Target, the G:T/U mismatch-specific DNA glycosylase from Bacillus: MDILGEMKQMYMYEAILDILAKNGPASISSICQEMNQLNSLHQSVEKTIQPSQVKTAITRKKDLFKMKENVVFIDPEKDIQSLLVNICLGLGPQLTFSVDFVKNRFVFFEWNLDSTKVSTNKISPPKNGGNLEIFKKDLYRIRIWDWEGEYHPQGIVLDGPSWSIKLVTMGKVYQSEGHQHFPKDWKSLCRGLSKLTGIDLN

Starting design, an 84-residue minibinder: MKKRKLTLRVTFKDGSVKEAELDLDNGTALYGNIEFIDADDDFDDDDEDIDVEVEFFFDDGVVISIRVSEDGKVKVKVRRRKRR

Here is the predicted structure of the unmutated complex.
């Protein structure tokens, strides 16, 4: 969409992630050149990015970036490949989101097994246009790999929402699930899914 | 006795949709463009390039198995767990 609007701010490490995901492992100087080339294409008035700024951003994110022989790459345990999300809210359809960043595809399911609940969520045009790279940044921003394995109430009762996620990276699979209890960034994940798919996840 | 039914809607990135409604009491498809697999059969080994394969387990013993291929074919199998 070529509508005149405010460009969204992007953190430098996110730009580095994009470059490495697209081009593969690269030197700091190569990353810096690519960033400056992209800025020129967007007619930015920002100052030229220096290799030292790129190095600083990489050093601040040692849990995301590794380096061997002057070549930077994404830590395989943080190189996000796919995400599967299950949500059962108790009312309305159960939801499953399958997002494959490698194949640039997603599918989501809405289903009800009980004839007393015949409803479908309203679907609007996706606010990010179905852009998986935007959604991938949402996952990095919430550090989804840091989520605990289980989020359950102490002791009691089983009514209420259930959820699970399965995050696949190049080097590790992370799984989290919960009942009535949620990570602090749960709403941010739901907002990202809604922007990606157009389903309102309030 | 009330009809039990499965309502399934699958939405793809390109906005295309496949949906189905199954009468679980009669084991028949009420409508839809989703292929239903007999509970006793396996998914076809000829299915290549599987995008998603999941199972859902319900408290009443129903199990729903769903397979989505890269070409957008959706196959669903509905079965009931044996007791225990």
């Amino acid at each position: 969409m070529d509508i005149l609007g405010e460009m969204k701010q992007m953190y430098m490490y996110e730009a580095i992630l994009d470059i490495l995901a697209k081009n593969g492992p690269a030197s700091i100087s190569s990353i810096c050149q690519e960033m400056n080339q992209l800025n020129s294409l967007h007619q930015s008035v920002e100052k030229t990015i220096q290799p030292s700024q790129v190095k600083t951003a990489i050093t601040r994110k040692k849990d995301l970036f590794k380096m061997k022989e002057n070549v930077v790459f994404i830590d395989p345990e943080k190189d996000i490949q796919s995400l599967l999300v299950n949500i059962c809210l108790g009312l309305g359809p159960q939801l499953t989101f399958s997002v494959d960043f490698v194949k640039n595809r997603f599918v989501f399911f809405e289903w009800n097994l009980d004839s007393t609940k015949v409803s479908t969520n309203k679907i609007s045009p996706p606010k990010n246009g179905g852009n998986l790279e935007i959604f991938k940044k949402d996952l990095y921003r919430i550090r989804i790999w840091d989520w605990e394995g289980e989020y359950h109430p102490q002791g009691i009762v089983l009514d209420g929402p259930s959820w699970s996620i399965k995050l696949v990276t190049m080097g590790k699979v992370y799984q989290s699930e919960g009942h009535q209890h949620f990570p602090k960034d749960w709403k941010s994940l739901c907002r990202g899914l809604s922007k990606l798919t157009g389903i309102d996840l309030n | 006795m009330k009809k039990r039914k499965l309502t399934l809607r699958v939405t793809f990135k390109d906005g295309s949709v496949k949906e189905a409604e199954l009468d679980l009491d009669n084991g028949t498809a009420l409508y839809g463009n989703i292929e239903f697999i007999d509970a006793d059969d396996d998914f076809d080994d000829d299915d290549e390039d599987i995008d998603v394969e999941v199972e859902f387990f319900f408290d009443d013993g129903v199990v729903i198995s769903i397979r989505v291929s890269e070409d957008g074919k959706v196959k669903v199998k509905v079965r009931r767990r044996k007791r225990r």

The site lay along a target β-sheet. The binder's first strand paired, backbone to backbone, with the target strand running through F106, F108, E110 and N112. Side chains from binder strands 1, 4 and 5 covered a hydrophobic face formed by target V107, F109, W111 and L113, with target D100, K103 and R105 at one end. All structures and outcomes here were computed, so each verdict reflects a modelled interface and no laboratory measurement. Each mutant was made from the best design so far, the incumbent, and compared with it.

The first mutant was K5G, in binder strand 1, where the lysine rested against target S115. The model saw little difference, and the starting design stayed the incumbent. The glycine made a backbone hydrogen bond with target D114, which may have offset the lost side-chain contact.

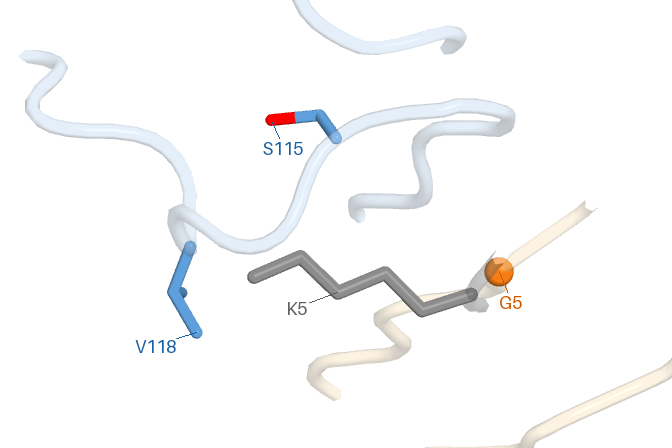
Binder K5G near target S115 and V118, with the old side chain in gray, the new residue in orange and target residues in blue. Only one of the repeated predictions is pictured each time, with dashes for its possible hydrogen bonds; only those that persist from model to model count as bonds in the text.

I66W enlarged a strand 5 residue that lay against target F109. This was expected to hurt, and it was dropped. The tryptophan reached both target F109 and W111, but binder L8 lost its contact with F109. The bulky ring probably crowded a patch that isoleucine already fitted.

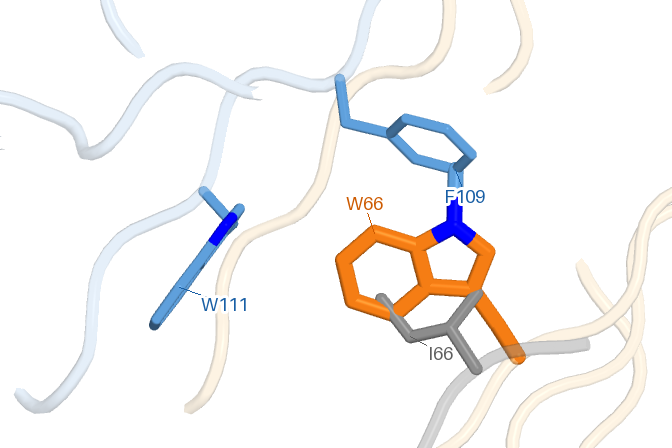
Binder I66W with target F109 and W111.

D51W replaced a strand 4 aspartate that formed a salt bridge with target R105 and sat near the like charge of target D100. The mutant was more likely to bind, by the model, and became the incumbent. The tryptophan lay against target R105, F106 and V107, while binder E70 exchanged a backbone hydrogen bond to R105 for a salt bridge. Relief of repulsion and added nonpolar contact plausibly outweighed the losses, which included the contact of binder L8 with target F109.

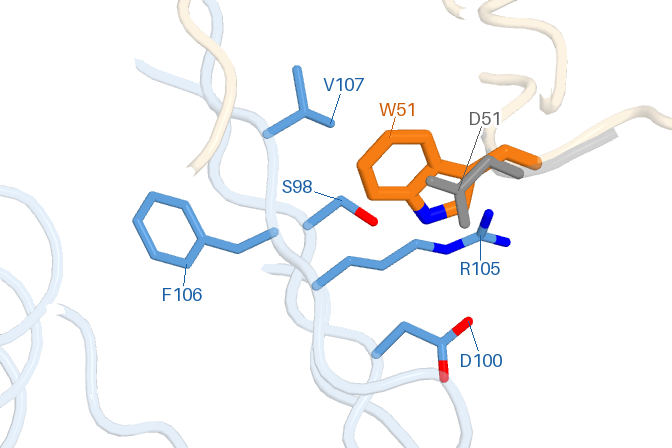
Binder D51W among target D100, R105, F106 and V107.

R9N changed a strand 1 arginine that paired with target E110 through both backbone and salt bridge, and hydrogen-bonded to the backbone of target N121. Predicted binding was about level, so the arginine stayed. Of those contacts, asparagine retained only the backbone bond to E110, suggesting that strand pairing mattered more here than the side chain.

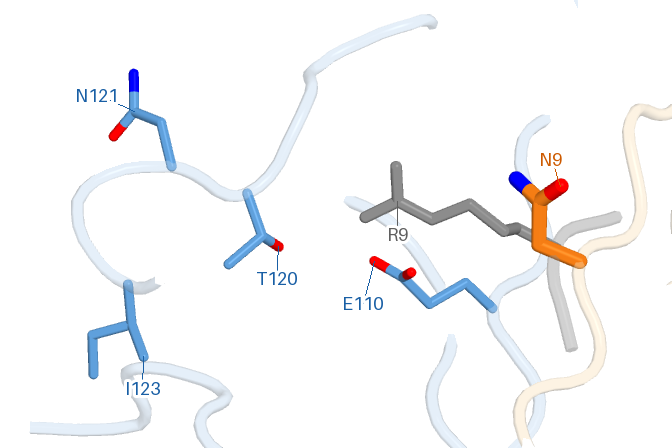
Binder R9N beside target E110, N121 and I123.

F12Y and E70V came together. Binder F12, in strand 1, touched target V107, and binder E70, in a loop, formed salt bridges with target K103 and R105. By the model, the pair made binding less likely, and neither was kept. Tyrosine still met V107, whereas valine merely rested on R105, and binder R9 lost its salt bridge to target E110. Removing the charge pairs at position 70 was a plausible cause, though the added hydroxyl at 12 could have contributed.

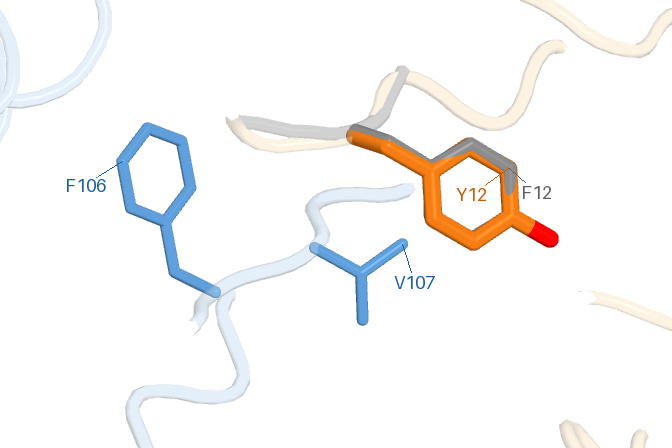
Binder F12Y with target F106 and V107.

R4G removed a loop arginine just ahead of strand 1, which in the incumbent formed a salt bridge with target D114. It was expected to hurt greatly and was discarded. The model could no longer place the binder reliably, leaving no new contacts to interpret. The lost charge pair, or glycine's flexibility at the entrance to the pairing strand, may have been responsible.

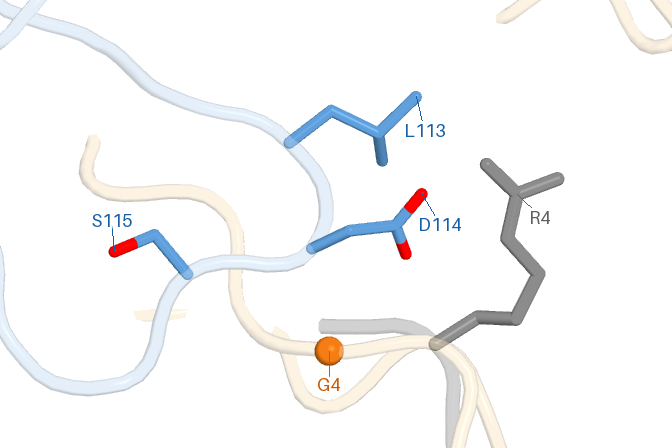
Binder R4G, laid onto the earlier design's pose, near target L113, D114 and S115.

V62F altered a strand 5 valine that only grazed target L113. The prediction hardly moved, and the incumbent stood. Phenylalanine found no consistent partner on the target, although binder V54 gained a contact with target F109. Position 62 seemed too peripheral to use a larger side chain.

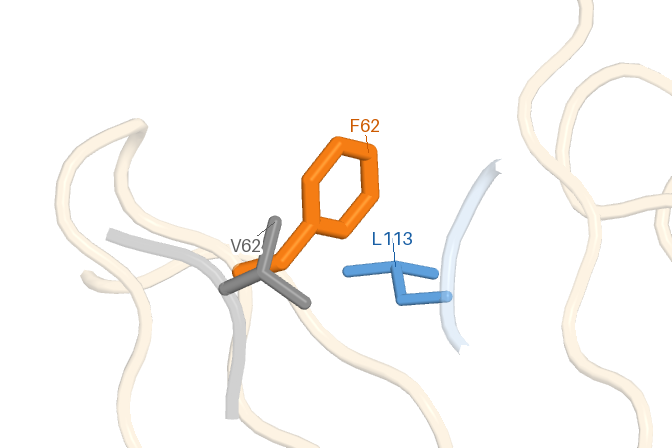
Binder V62F near target L113.

In strand 1, L6I swapped a leucine in marginal contact with target W111 and N112 for its isomer. This was expected neither to help nor to hurt and was not retained. Isoleucine settled against target W111, N112 and L113, while binder V54 lost touch with target L84, so gain and loss may have cancelled.

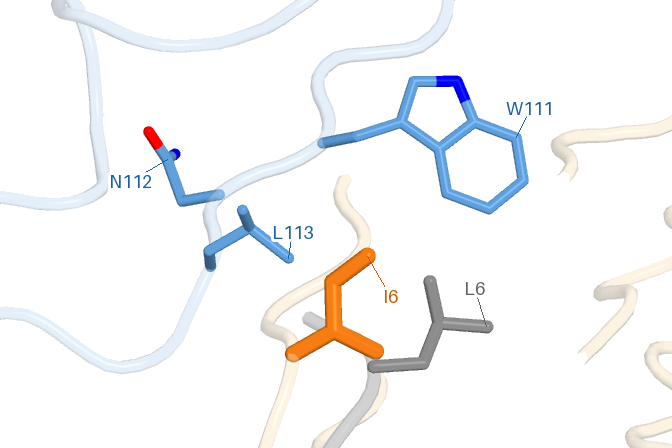
Binder L6I alongside target W111, N112 and L113.

K5Q returned to the strand 1 lysine, which now touched target T116 and shared a backbone hydrogen bond with target D114. The mutant was about as likely to bind, by the model, and lysine remained. Glutamine gave up T116 but preserved and extended the backbone bonding to D114. As with glycine, the main chain appeared to do the work.

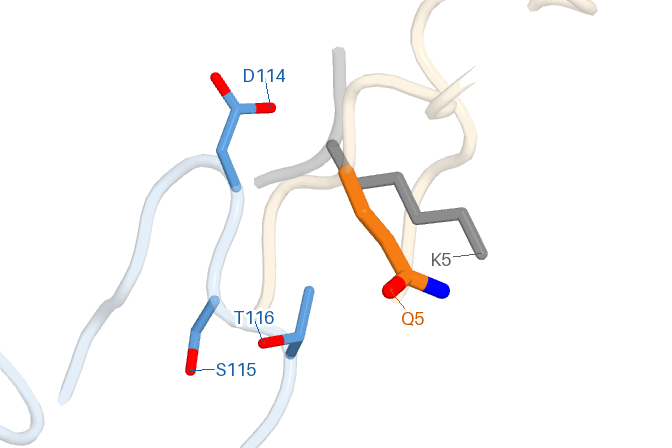
Binder K5Q with target D114, S115 and T116.

K5R was combined with L8Y, changing that same lysine by target D114 and T116 and a strand 1 leucine that leaned on target W111. The model judged binding far less likely, and both were rejected. Arginine held the backbone bond to D114, but tyrosine only brushed target E110 and W111. Farther along, binder R9 lost its salt bridge to E110 and binder K13 its hydrogen bonds to target N104. Given the tolerance of position 5, a poor fit of the larger, more polar tyrosine was the likelier cause, though it was not tested alone.

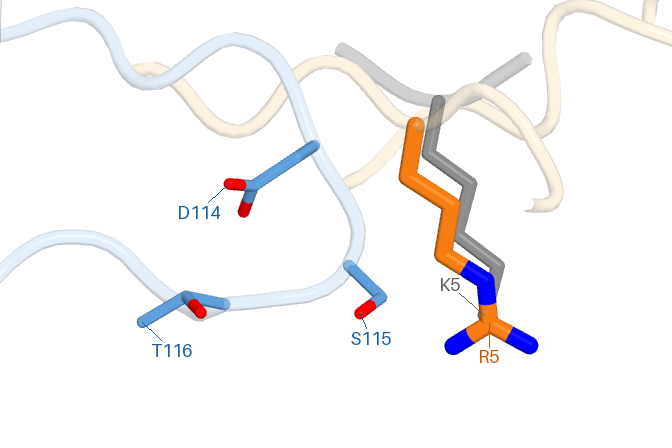
Binder K5R near target D114, S115 and T116.

The next mutant joined F12M, at the strand 1 contact with target V107, to V52Y, at a strand 4 contact with target S98. Together they were expected to hurt badly, leaving the incumbent in place. Methionine lost V107 and only skimmed target F106, while tyrosine kept S98 and added target F109. The flexible methionine may have been a poor substitute for a flat ring, but crowding by tyrosine could not be excluded.

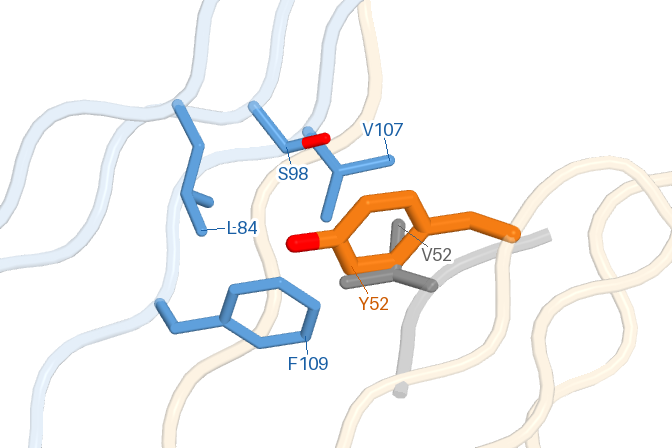
Binder V52Y among target L84, S98, V107 and F109.

V52Y, beside target S98, was also tried with K13H. The loop lysine had hydrogen-bonded to target N104, touched target F106 and L132, and paired with the F106 backbone. This mutant was less likely to bind, by the model, and was set aside. Histidine held on to F106 and met target R105, giving up N104 and L132. Tyrosine again reached target F109, and binder V54 lost target L84. Its presence in both setbacks cast suspicion on V52Y without isolating it.

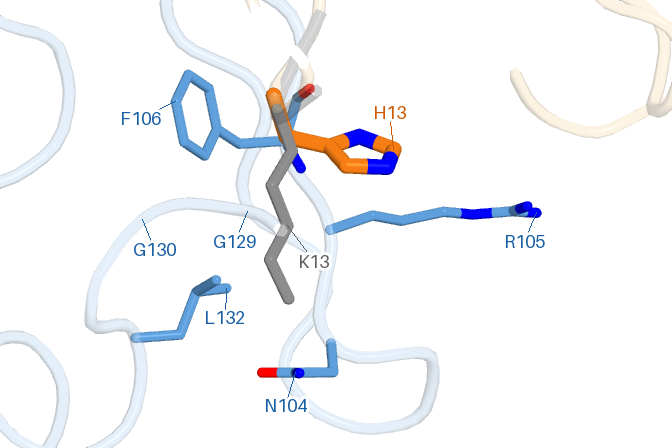
Binder K13H with target N104, R105, F106 and L132.

F56K put a lysine in strand 4, where phenylalanine had rested on target N86 and W111. The substitution was expected to help and was carried forward with D51W. Lysine still lay against W111 and also hydrogen-bonded to target Q94. Binder L6 gained contacts with target N112 and L113, and binder L8 regained target F109, though binder V54 lost target L84. Lysine probably suited the rim of the hydrophobic face, offering its carbon chain to the tryptophan and its amine to a polar neighbor.

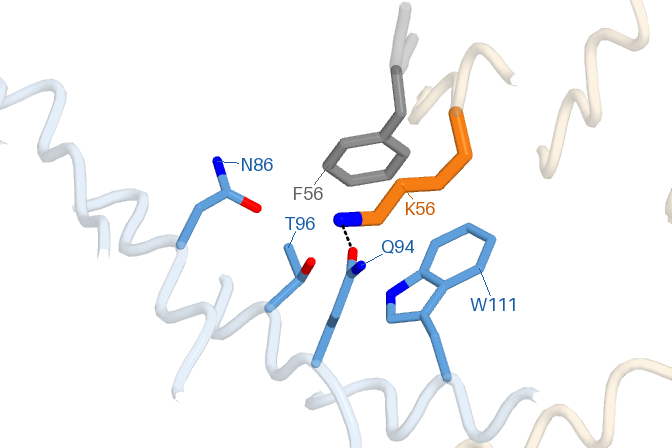
Binder F56K among target N86, Q94, T96 and W111.

R9Y revisited the strand 1 arginine and its salt bridge with target E110. The computed outcome was essentially unchanged, and the mutant was not adopted. Tyrosine maintained the backbone pairing and lay against target E110 and K122. Like asparagine, it suggested that this salt bridge was dispensable.

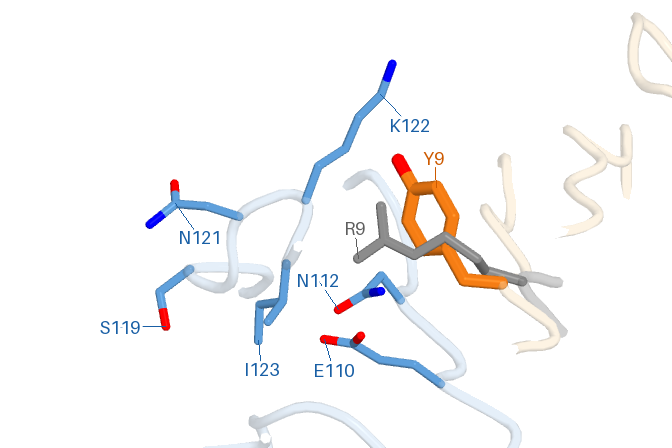
Binder R9Y beside target E110, N121 and K122.

T11V and K56L were made together. The strand 1 threonine touched target F108 and paired with its backbone, while the strand 4 lysine engaged target Q94 and W111. Binding became less likely, by the model, so both original residues stayed. Valine reproduced the threonine's contacts, whereas leucine kept W111 but could not hydrogen-bond to Q94. Binder L6 also lost target N112 and L113, and binder L8 lost W111. This fitted a benefit from a polar tip at 56, although T11V might have shared the cost.

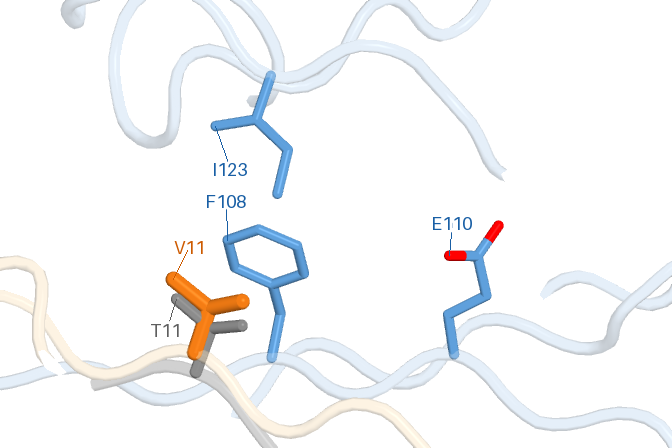
Binder T11V with target F108, E110 and I123.

K5H and F12L altered opposite ends of strand 1, at the backbone bond to target D114 and the contact with target V107. The combination was expected to hurt and went no further. Both interactions survived, so the contacts did not explain the result. The earlier tolerance at position 5 pointed tentatively to the loss of the phenylalanine ring.

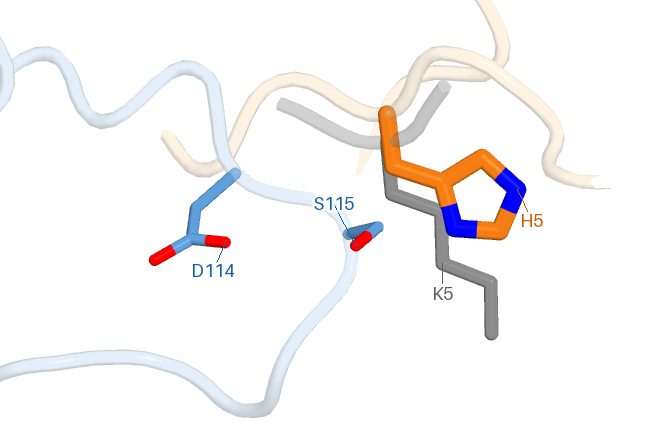
Binder K5H next to target D114 and S115.

K13E reversed the charge of the loop lysine that engaged target N104, F106 and L132, and I64V shortened a strand 5 residue lying on target W111. The model found this mutant more likely to bind, and it became the incumbent. Glutamate gave up N104 and L132, kept the pairing with F106 and formed a salt bridge with target R105, which binder E70 relinquished. Valine still touched W111. Binder W51 gained packing and a hydrogen bond with target D100, while binder R9 came near the like charge of target K122. The new salt bridge was a plausible source of the gain, but neither substitution was tested alone.

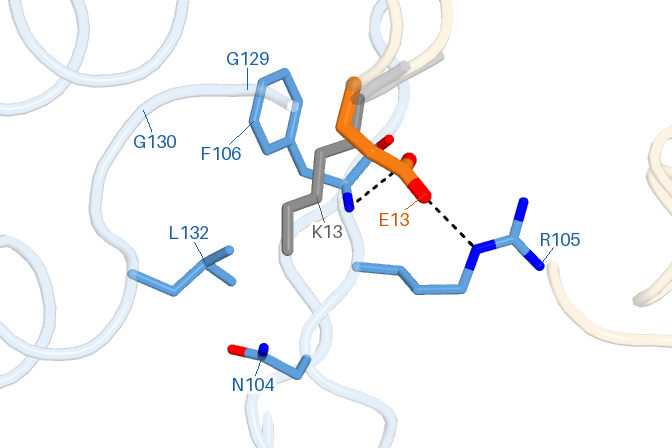
Binder K13E near target N104, R105, F106 and L132.

That mutant was the best overall, carrying K13E, D51W, F56K and I64V. By the model it was far more likely to bind than the starting design, and its interface was predicted with confidence.

Final design: MKKRKLTLRVTFEDGSVKEAELDLDNGTALYGNIEFIDADDDFDDDDEDIWVEVEKFFDDGVVVSIRVSEDGKVKVKVRRRKRR

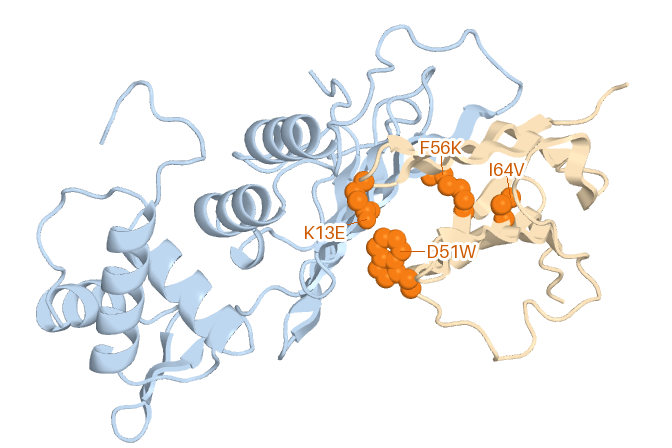
The whole final complex, with the target in pale blue, the binder in pale orange and the side chains that differ from the start as orange spheres.

Against this target, the predictions favored a binder whose residues 5 to 13 paired with the target backbone from D114 to F106. Side chains at binder positions 5 and 9 could vary. The hydrophobic face around target F109 and W111 was covered mostly by modest aliphatic residues, at binder positions 6, 8, 10, 52, 54, 64 and 66, while phenylalanine at 12 covered target V107. At the margins, the model preferred tryptophan to aspartate at binder 51, beside target D100 and V107, and a long, polar-tipped lysine at binder 56, between target W111 and Q94. The best design also set glutamates at 13 and 70 against target R105 and K103.

The predictions argued directly against glycine in place of binder R4 and tryptophan in place of binder I66. On the weaker evidence of paired substitutions, they also disfavored tyrosine at binder 8 or 52, replacing F12, and making 56 or 70 aliphatic. Extra bulk over the central hydrophobic face brought no predicted gain, and the improvements came in mutants that matched the charged and polar residues around its edge.